Biochemist: The target is aspartyl-tRNA amidotransferase from Chloroflexota, possibly a single domain of it.

Target sequence: MKSGDTVKRDTLRMLVASVKNAWMAKQSDLTEADVLGVVSKEVKRRLESIDAFKKGNRADLVSKEEAEMAILQAYLPKQMSHDEVVAAVKEVIGAVGAKGPGDKGRVMQQLMPNLKGKADGKAINDVVTQLLSQ

Starting minibinder: RPLAYEIFVDLARADFDSFVPPEFREPYRRFVRAMERDDAAEAIRIGDAILEGASGDRDSPFYALMFDLTRAAYYRLPGADVEAFVRRFGR

All structures and binding effects here are computed, not measured, and may be mistaken.

What does the first trial, Leu3His in the binder's helix 1, do?

Structural biologist: It is predicted to diminish binding. Leu3 nestles against the target's Val35, Leu36 and Tyr75 and makes a backbone hydrogen bond to its Glu32. With histidine, no reliable binding mode emerges, perhaps because a polar ring suits that greasy patch poorly. The starting design remains the incumbent, the best so far.

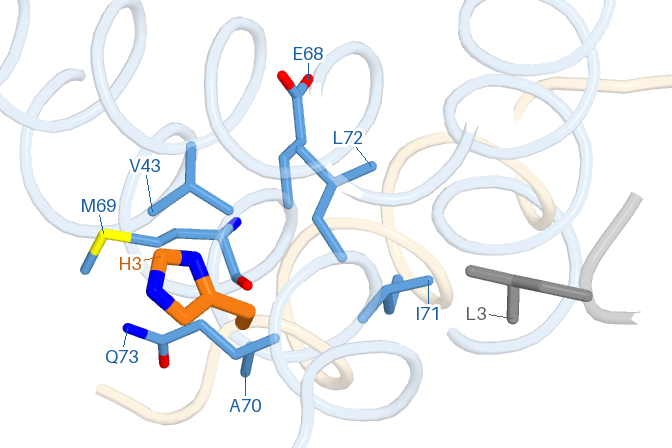
Leu3His laid onto the earlier pose, with the old side chain gray, the new one orange, and target residues including Val43, Ile71 and Leu72 blue. Dashes in these pictures mark polar contacts in a single prediction; the discussion ignores those that don't recur across predictions.

Biochemist: What about Asp15Asn, in the loop after helix 1?

Structural biologist: That variant is far more likely to bind, by the model, and becomes the incumbent. Asp15 forms salt bridges with target Arg9 and Arg13, whereas neutral asparagine simply rests against Arg9. Giving up salt bridges would normally cost something, so the contacts don't explain the gain.

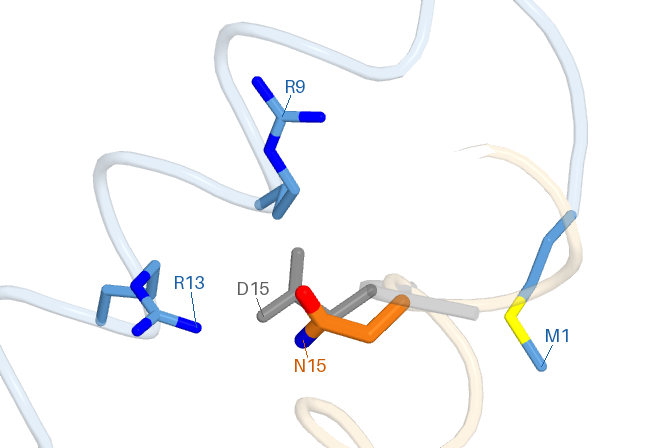
Asp15Asn beside target Met1, Arg9 and Arg13.

Biochemist: And Ala12Trp, in helix 1?

Structural biologist: It is expected to be a much weaker binder. Ala12 has no lasting contact with the target, yet tryptophan leaves the complex uncertain. The bulky ring might disturb the binder's own packing, so alanine stays.

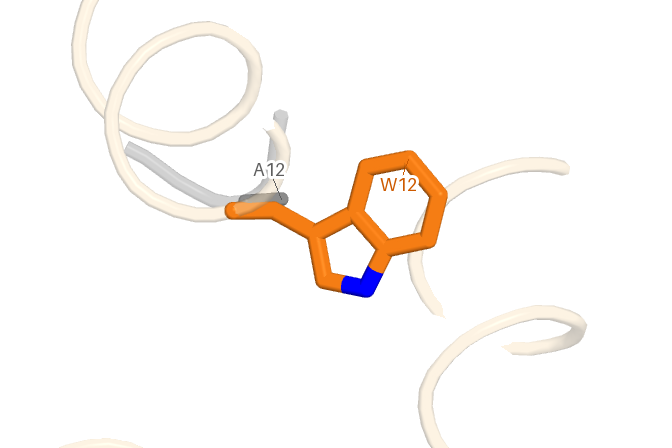
Ala12Trp, with no target residue near enough to draw.

Biochemist: How does Leu3Ala compare with the incumbent?

Structural biologist: It is predicted to diminish binding sharply. Alanine keeps the backbone hydrogen bond to target Glu32 and still meets Leu36, but no longer reaches the target's Val35 or Tyr75. That suggests leucine's value lies in its side chain covering the whole hydrophobic patch.

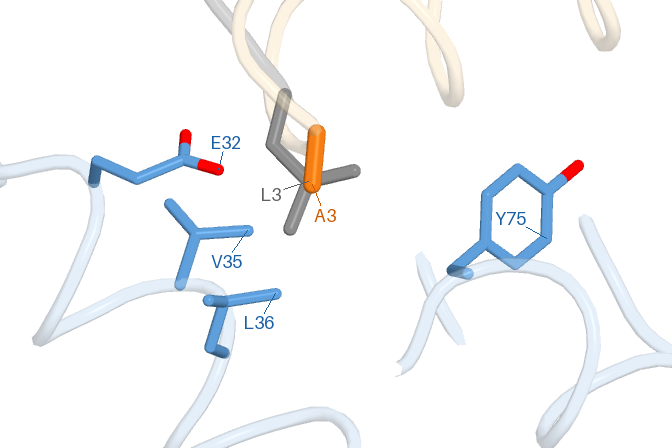
Leu3Ala with target Glu32, Val35, Leu36 and Tyr75.

Biochemist: What happens with Leu11Val, farther along helix 1?

Structural biologist: The design is less likely to bind, by the model. Leu11 lies across target Leu12, Arg13 and Val16, and the shorter valine loses Arg13. Elsewhere, binder Phe8 picks up target Val19, while binder Asp68 stops pressing against target Lys20. Leucine's reach seems useful, and it is retained.

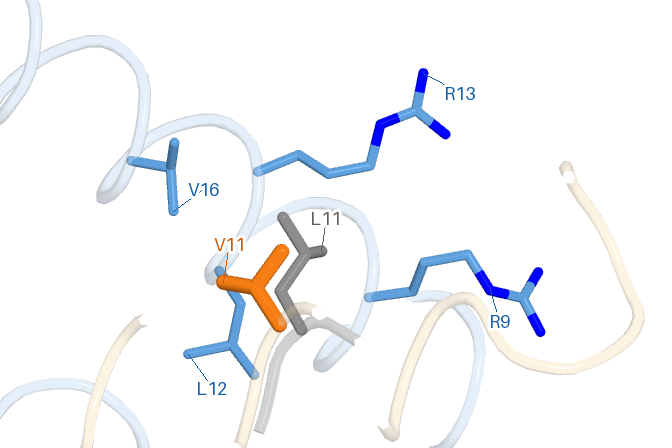
Leu11Val among target Arg9, Leu12, Arg13 and Val16.

Biochemist: And its neighbour, with Asp10Asn?

Structural biologist: This is expected to be a weaker binder, so Asp10 stays. Both side chains hydrogen-bond to target Tyr75, so the contacts alone don't separate them. A charged carboxylate may be the better acceptor for the tyrosine hydroxyl.

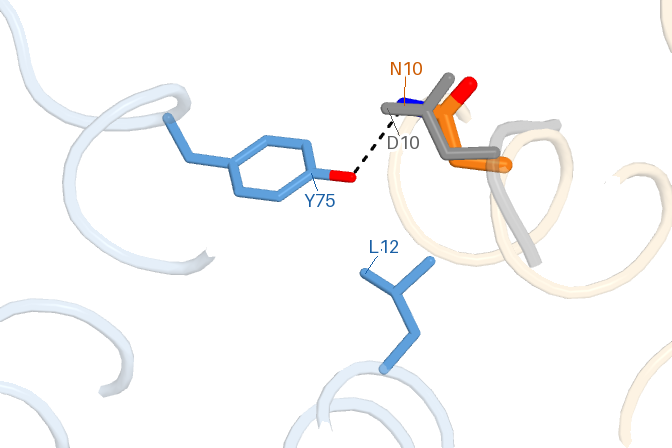
Asp10Asn near target Leu12 and Tyr75.

Biochemist: What does Arg71Tyr/Tyr75Lys do in the binder's helix 4?

Structural biologist: The pair is predicted to boost binding and is carried forward. Arg71 sits near target Lys20, positive beside positive, whereas tyrosine lies against the target's Lys20, Trp23 and Met24. At binder position 75, lysine preserves the contact with Trp23 and adds a salt bridge to target Asp29. The binder's Ala4 and Phe8 also gain target Trp23 and Val19, respectively, and its Asp68 pairs with target Arg13. Better charge matching plausibly helps, though neither swap can be credited alone.

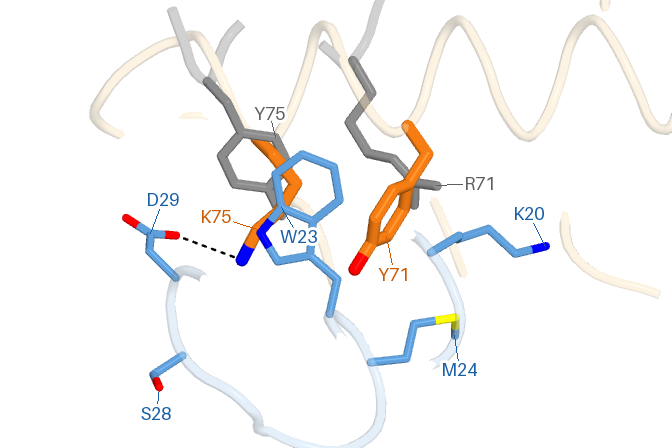
Arg71Tyr/Tyr75Lys facing target Lys20, Trp23, Met24 and Asp29.

Biochemist: How about Leu3Tyr/Leu65Ser, spanning helices 1 and 4?

Structural biologist: By the model, it is far less likely to bind, and no convincing complex forms. Tyrosine may be too large for Leu3's place against target Val35, Leu36 and Tyr75. Leu65 only grazes target Arg13, but serine could unsettle helix 4. Either might be responsible, and neither is kept.

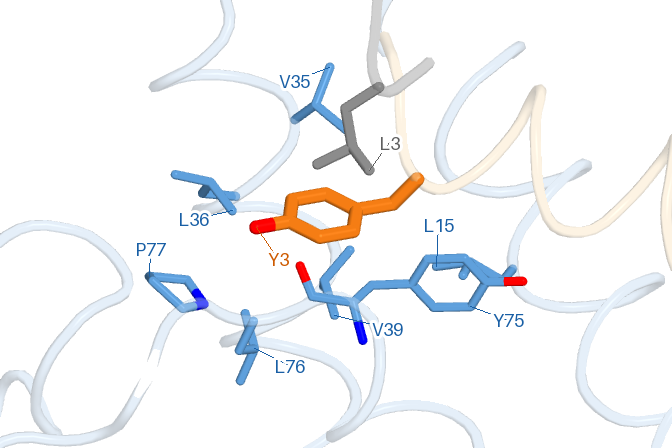
Leu3Tyr laid onto the earlier pose, near target Val35, Leu36, Val39 and Tyr75.

Biochemist: What comes of Asp10Ile?

Structural biologist: A much weaker binder is expected. Isoleucine's side chain cannot make aspartate's hydrogen bond to target Tyr75, and the binder has no dependable placement. Together with the asparagine result, this points to a preference for carboxylate here.

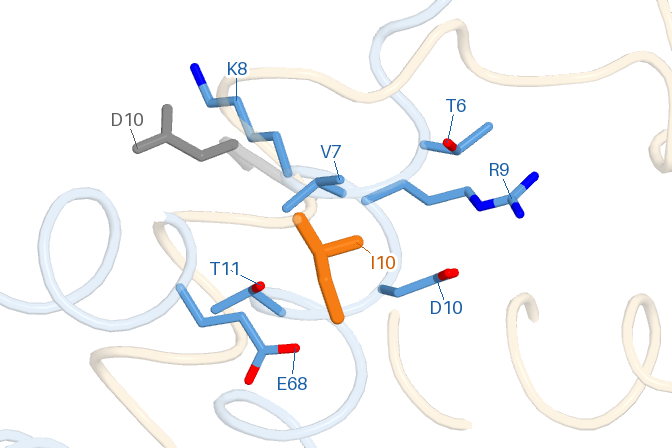
Asp10Ile laid onto the earlier pose, with target residues including Thr6, Lys8 and Arg9.

Biochemist: And Asp10Pro/Leu11Phe together?

Structural biologist: They are predicted to diminish binding greatly, leaving the docking unresolved and the incumbent in place. Proline removes the group that bonds to target Tyr75 and tends to break helices. Phenylalanine may crowd Leu11's site against target Leu12, Arg13 and Val16. The trial cannot separate these effects.

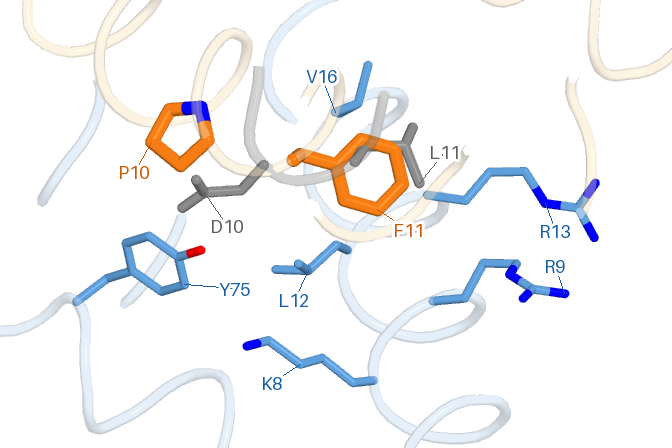
Asp10Pro/Leu11Phe with target Leu12, Arg13, Val16 and Tyr75.

Biochemist: What about Ala14Trp, at the end of helix 1?

Structural biologist: That design is less likely to bind, by the model. Alanine tucks against target Arg9, while tryptophan contacts the target's Asp5 and Lys8 instead. A small residue may allow a closer fit beside Arg9, and Ala14 stays.

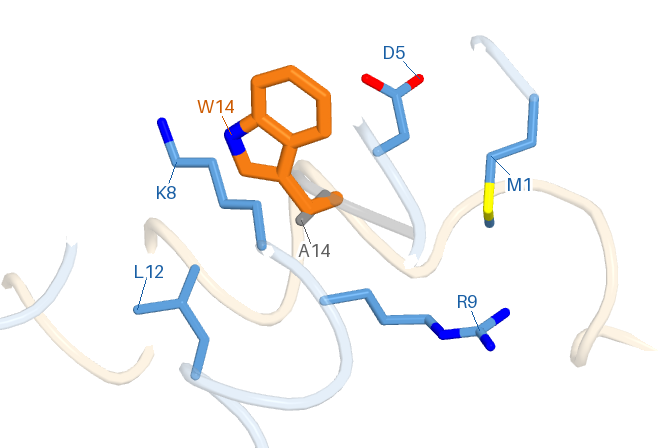
Ala14Trp near target Asp5, Lys8 and Arg9.

Biochemist: How does Phe8Ala fare, midway along that helix?

Structural biologist: It is expected to be a stronger binder and takes over as the incumbent. Phe8 touches target Val16, Val19 and Trp23, whereas alanine merely brushes Val16. Meanwhile binder Ala4 gains contact with target Val35. Removing the ring may let the helix settle more comfortably, so a residue with broad contacts is not necessarily helping.

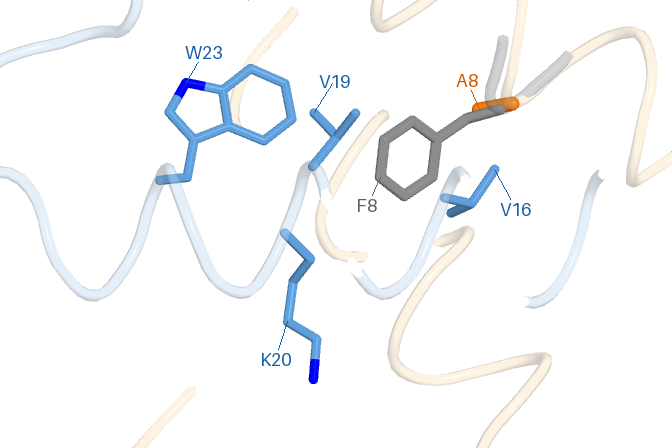
Phe8Ala opposite target Val16, Val19, Lys20 and Trp23.

Biochemist: What is the effect of Leu3Ser/Phe67Asp?

Structural biologist: It is predicted to diminish binding severely, with no trustworthy arrangement of the partners. Small, polar serine is a poor substitute for leucine against target Val35, Leu36 and Tyr75. Phe67, in helix 4, hardly meets target Lys20, so any harm from aspartate might arise within the binder's fold. Both swaps are dropped.

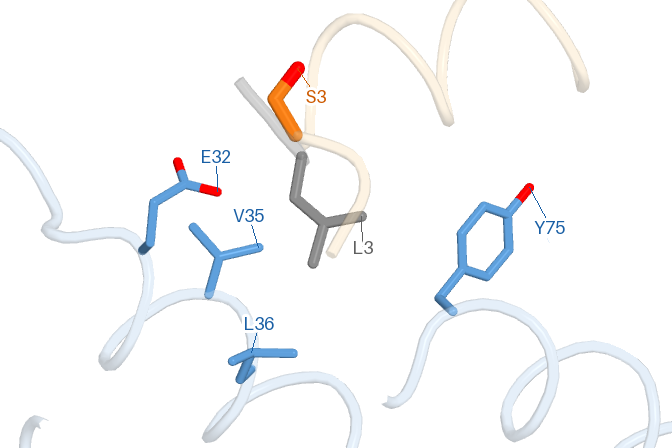
Leu3Ser laid onto the earlier pose, beside target Glu32, Val35, Leu36 and Tyr75.

Biochemist: And Pro61Met, in helix 4?

Structural biologist: Predicted binding is essentially unchanged. Proline just skims target Arg13, while methionine leans on it and makes a backbone hydrogen bond to it. The added contact brings no evident advantage, so the incumbent keeps Pro61.

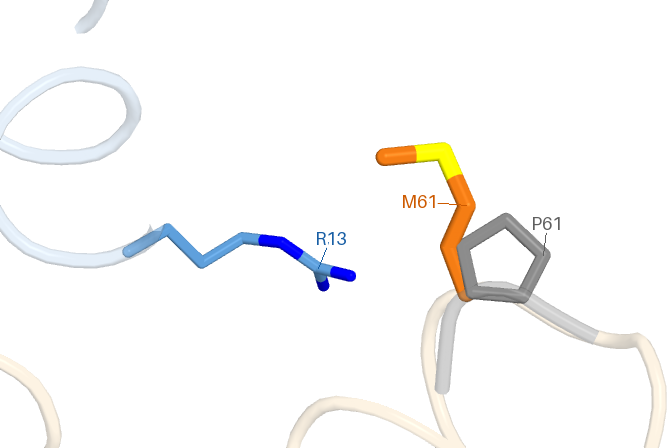
Pro61Met next to target Arg13.

Biochemist: Back in the loop, what does Asn15Ile/Phe19Asp do?

Structural biologist: The result is more likely to bind, by the model, and is the new incumbent. Isoleucine rests against target Arg9, as asparagine does. Phe19 makes only glancing contact with target Arg9 and Arg13, but aspartate forms a salt bridge with Arg9. Binder Phe16 also comes against target Thr6 and Arg9. The loop seems to suit both the arginine's aliphatic stem and its charged tip, though the gain belongs to the swaps jointly.

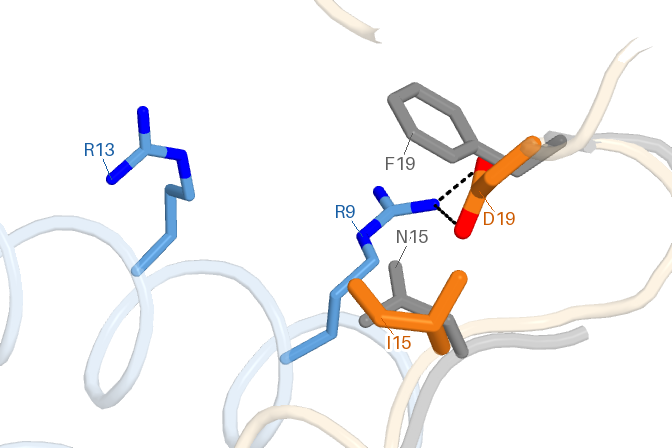
Asn15Ile/Phe19Asp with target Arg9 and Arg13.

Biochemist: How does Asp10Met/Tyr71Arg turn out?

Structural biologist: It is expected to be a far weaker binder, and its position on the target is uncertain. Methionine gives up Asp10's hydrogen bond to target Tyr75. Arginine removes the ring lying against target Lys20, Trp23 and Met24, and could restore repulsion with Lys20. Both are plausible liabilities, and the incumbent stands.

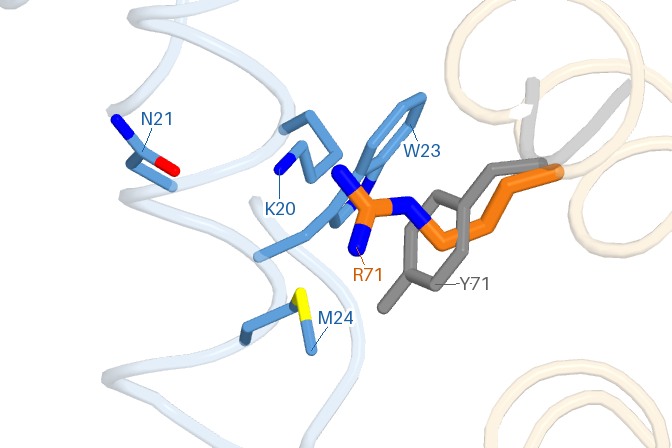
Tyr71Arg laid onto the earlier pose, near target Lys20, Asn21, Trp23 and Met24.

Biochemist: What about Leu3Lys/Asp68Trp?

Structural biologist: By the model, this variant is much less likely to bind, and it docks differently. Lys3 leaves leucine's hydrophobic patch and hydrogen-bonds to the backbone of target Ala74. In helix 4, Trp68 trades aspartate's salt bridges with target Arg13 and Lys20 for contact with target Leu30, Thr31 and Val35. The new contacts apparently fail to compensate, and neither swap is kept.

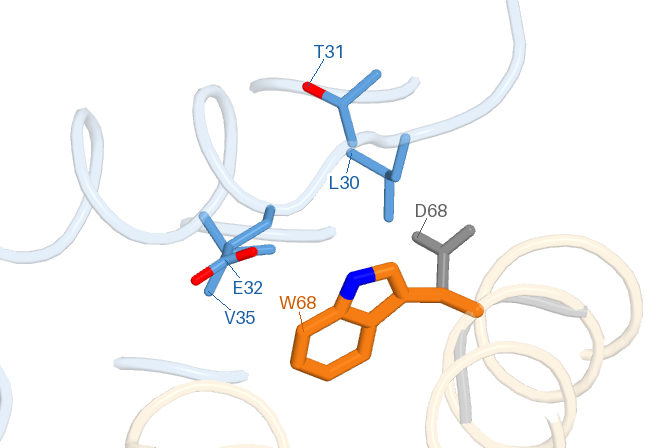
Asp68Trp, with the old binder laid onto the new pose, beside target Leu30, Thr31, Glu32 and Val35.

Biochemist: And Ala4Ile/Ile15Met, in helix 1 and the loop?

Structural biologist: That combination is predicted to diminish binding and is set aside. Ala4 fits against target Trp23 and Val35, whereas isoleucine meets Val19 instead. Met15 still touches target Arg9. Elsewhere, binder Tyr71 loses target Lys20 and Met24, and binder Ala64 loses its backbone hydrogen bond to target Arg13. Bulk at position 4 may shift helix 4's seating, though methionine could also contribute.

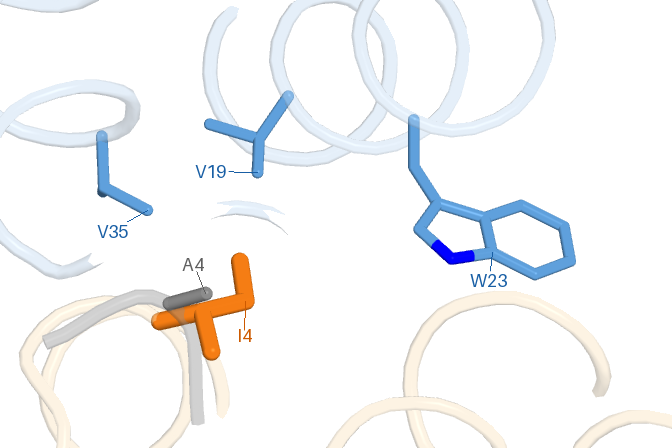
Ala4Ile among target Val19, Trp23 and Val35.

Biochemist: What does Tyr71Phe/Lys75Arg do in helix 4?

Structural biologist: It is about as likely to bind as the incumbent, by the model, and does not replace it. Phe71 keeps target Lys20 and Trp23 but loses Met24. Arg75 keeps Trp23 but lacks the salt bridge to target Asp29. Binder Val82 now touches Trp23, while binder Ala4 and Ala72 no longer do. The Met24 and Asp29 contacts therefore look dispensable in this combination.

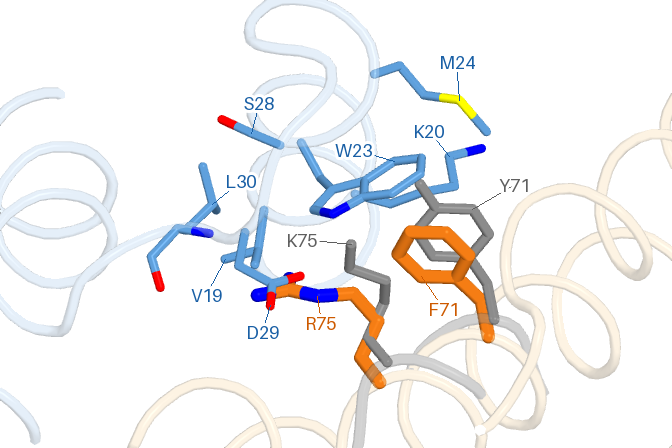
Tyr71Phe/Lys75Arg with target Lys20, Trp23, Met24 and Asp29.

Biochemist: Which design ranks highest overall?

Structural biologist: The one carrying Phe8Ala/Asp15Ile/Phe19Asp/Arg71Tyr/Tyr75Lys relative to the start. It is expected to be a far stronger binder than the starting design, and its interface is predicted with confidence.

Its sequence: RPLAYEIAVDLARAIFDSDVPPEFREPYRRFVRAMERDDAAEAIRIGDAILEGASGDRDSPFYALMFDLTYAAYKRLPGADVEAFVRRFGR

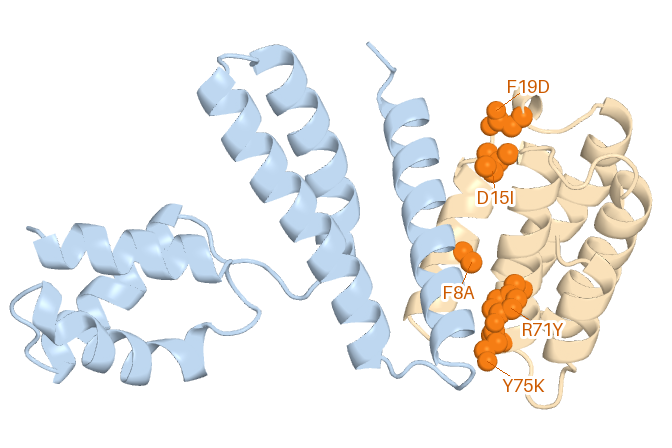
The whole final complex, with the target pale blue, the binder pale orange and side chains that differ from the start as orange spheres.

Biochemist: So what does this target want from a binder?

Structural biologist: On helix 1, the predictions favor Leu3 for the target's Val35, Leu36 and Tyr75 patch, Asp10 for that tyrosine's hydroxyl, and Leu11 against target Leu12, Arg13 and Val16. Binder Ile7 also contacts target Leu15 and Tyr75, though no trial varies it. Alanine is preferred at binder positions 8, 12 and 14, and possibly 4.

In the loop, they favor an uncharged residue at 15, with Ile15 and Asp19 together engaging target Arg9. On helix 4, they favor Asp68 between target Arg13 and Lys20, and an aromatic ring at 71 paired with a long basic side chain at 75, both against target Trp23.

They argue against shortening binder Leu3 or Leu11, putting polar groups at 3, replacing the carboxylate at 10, placing tryptophan at 12 or 14 and, more tentatively, setting a positive charge at 71 beside target Lys20.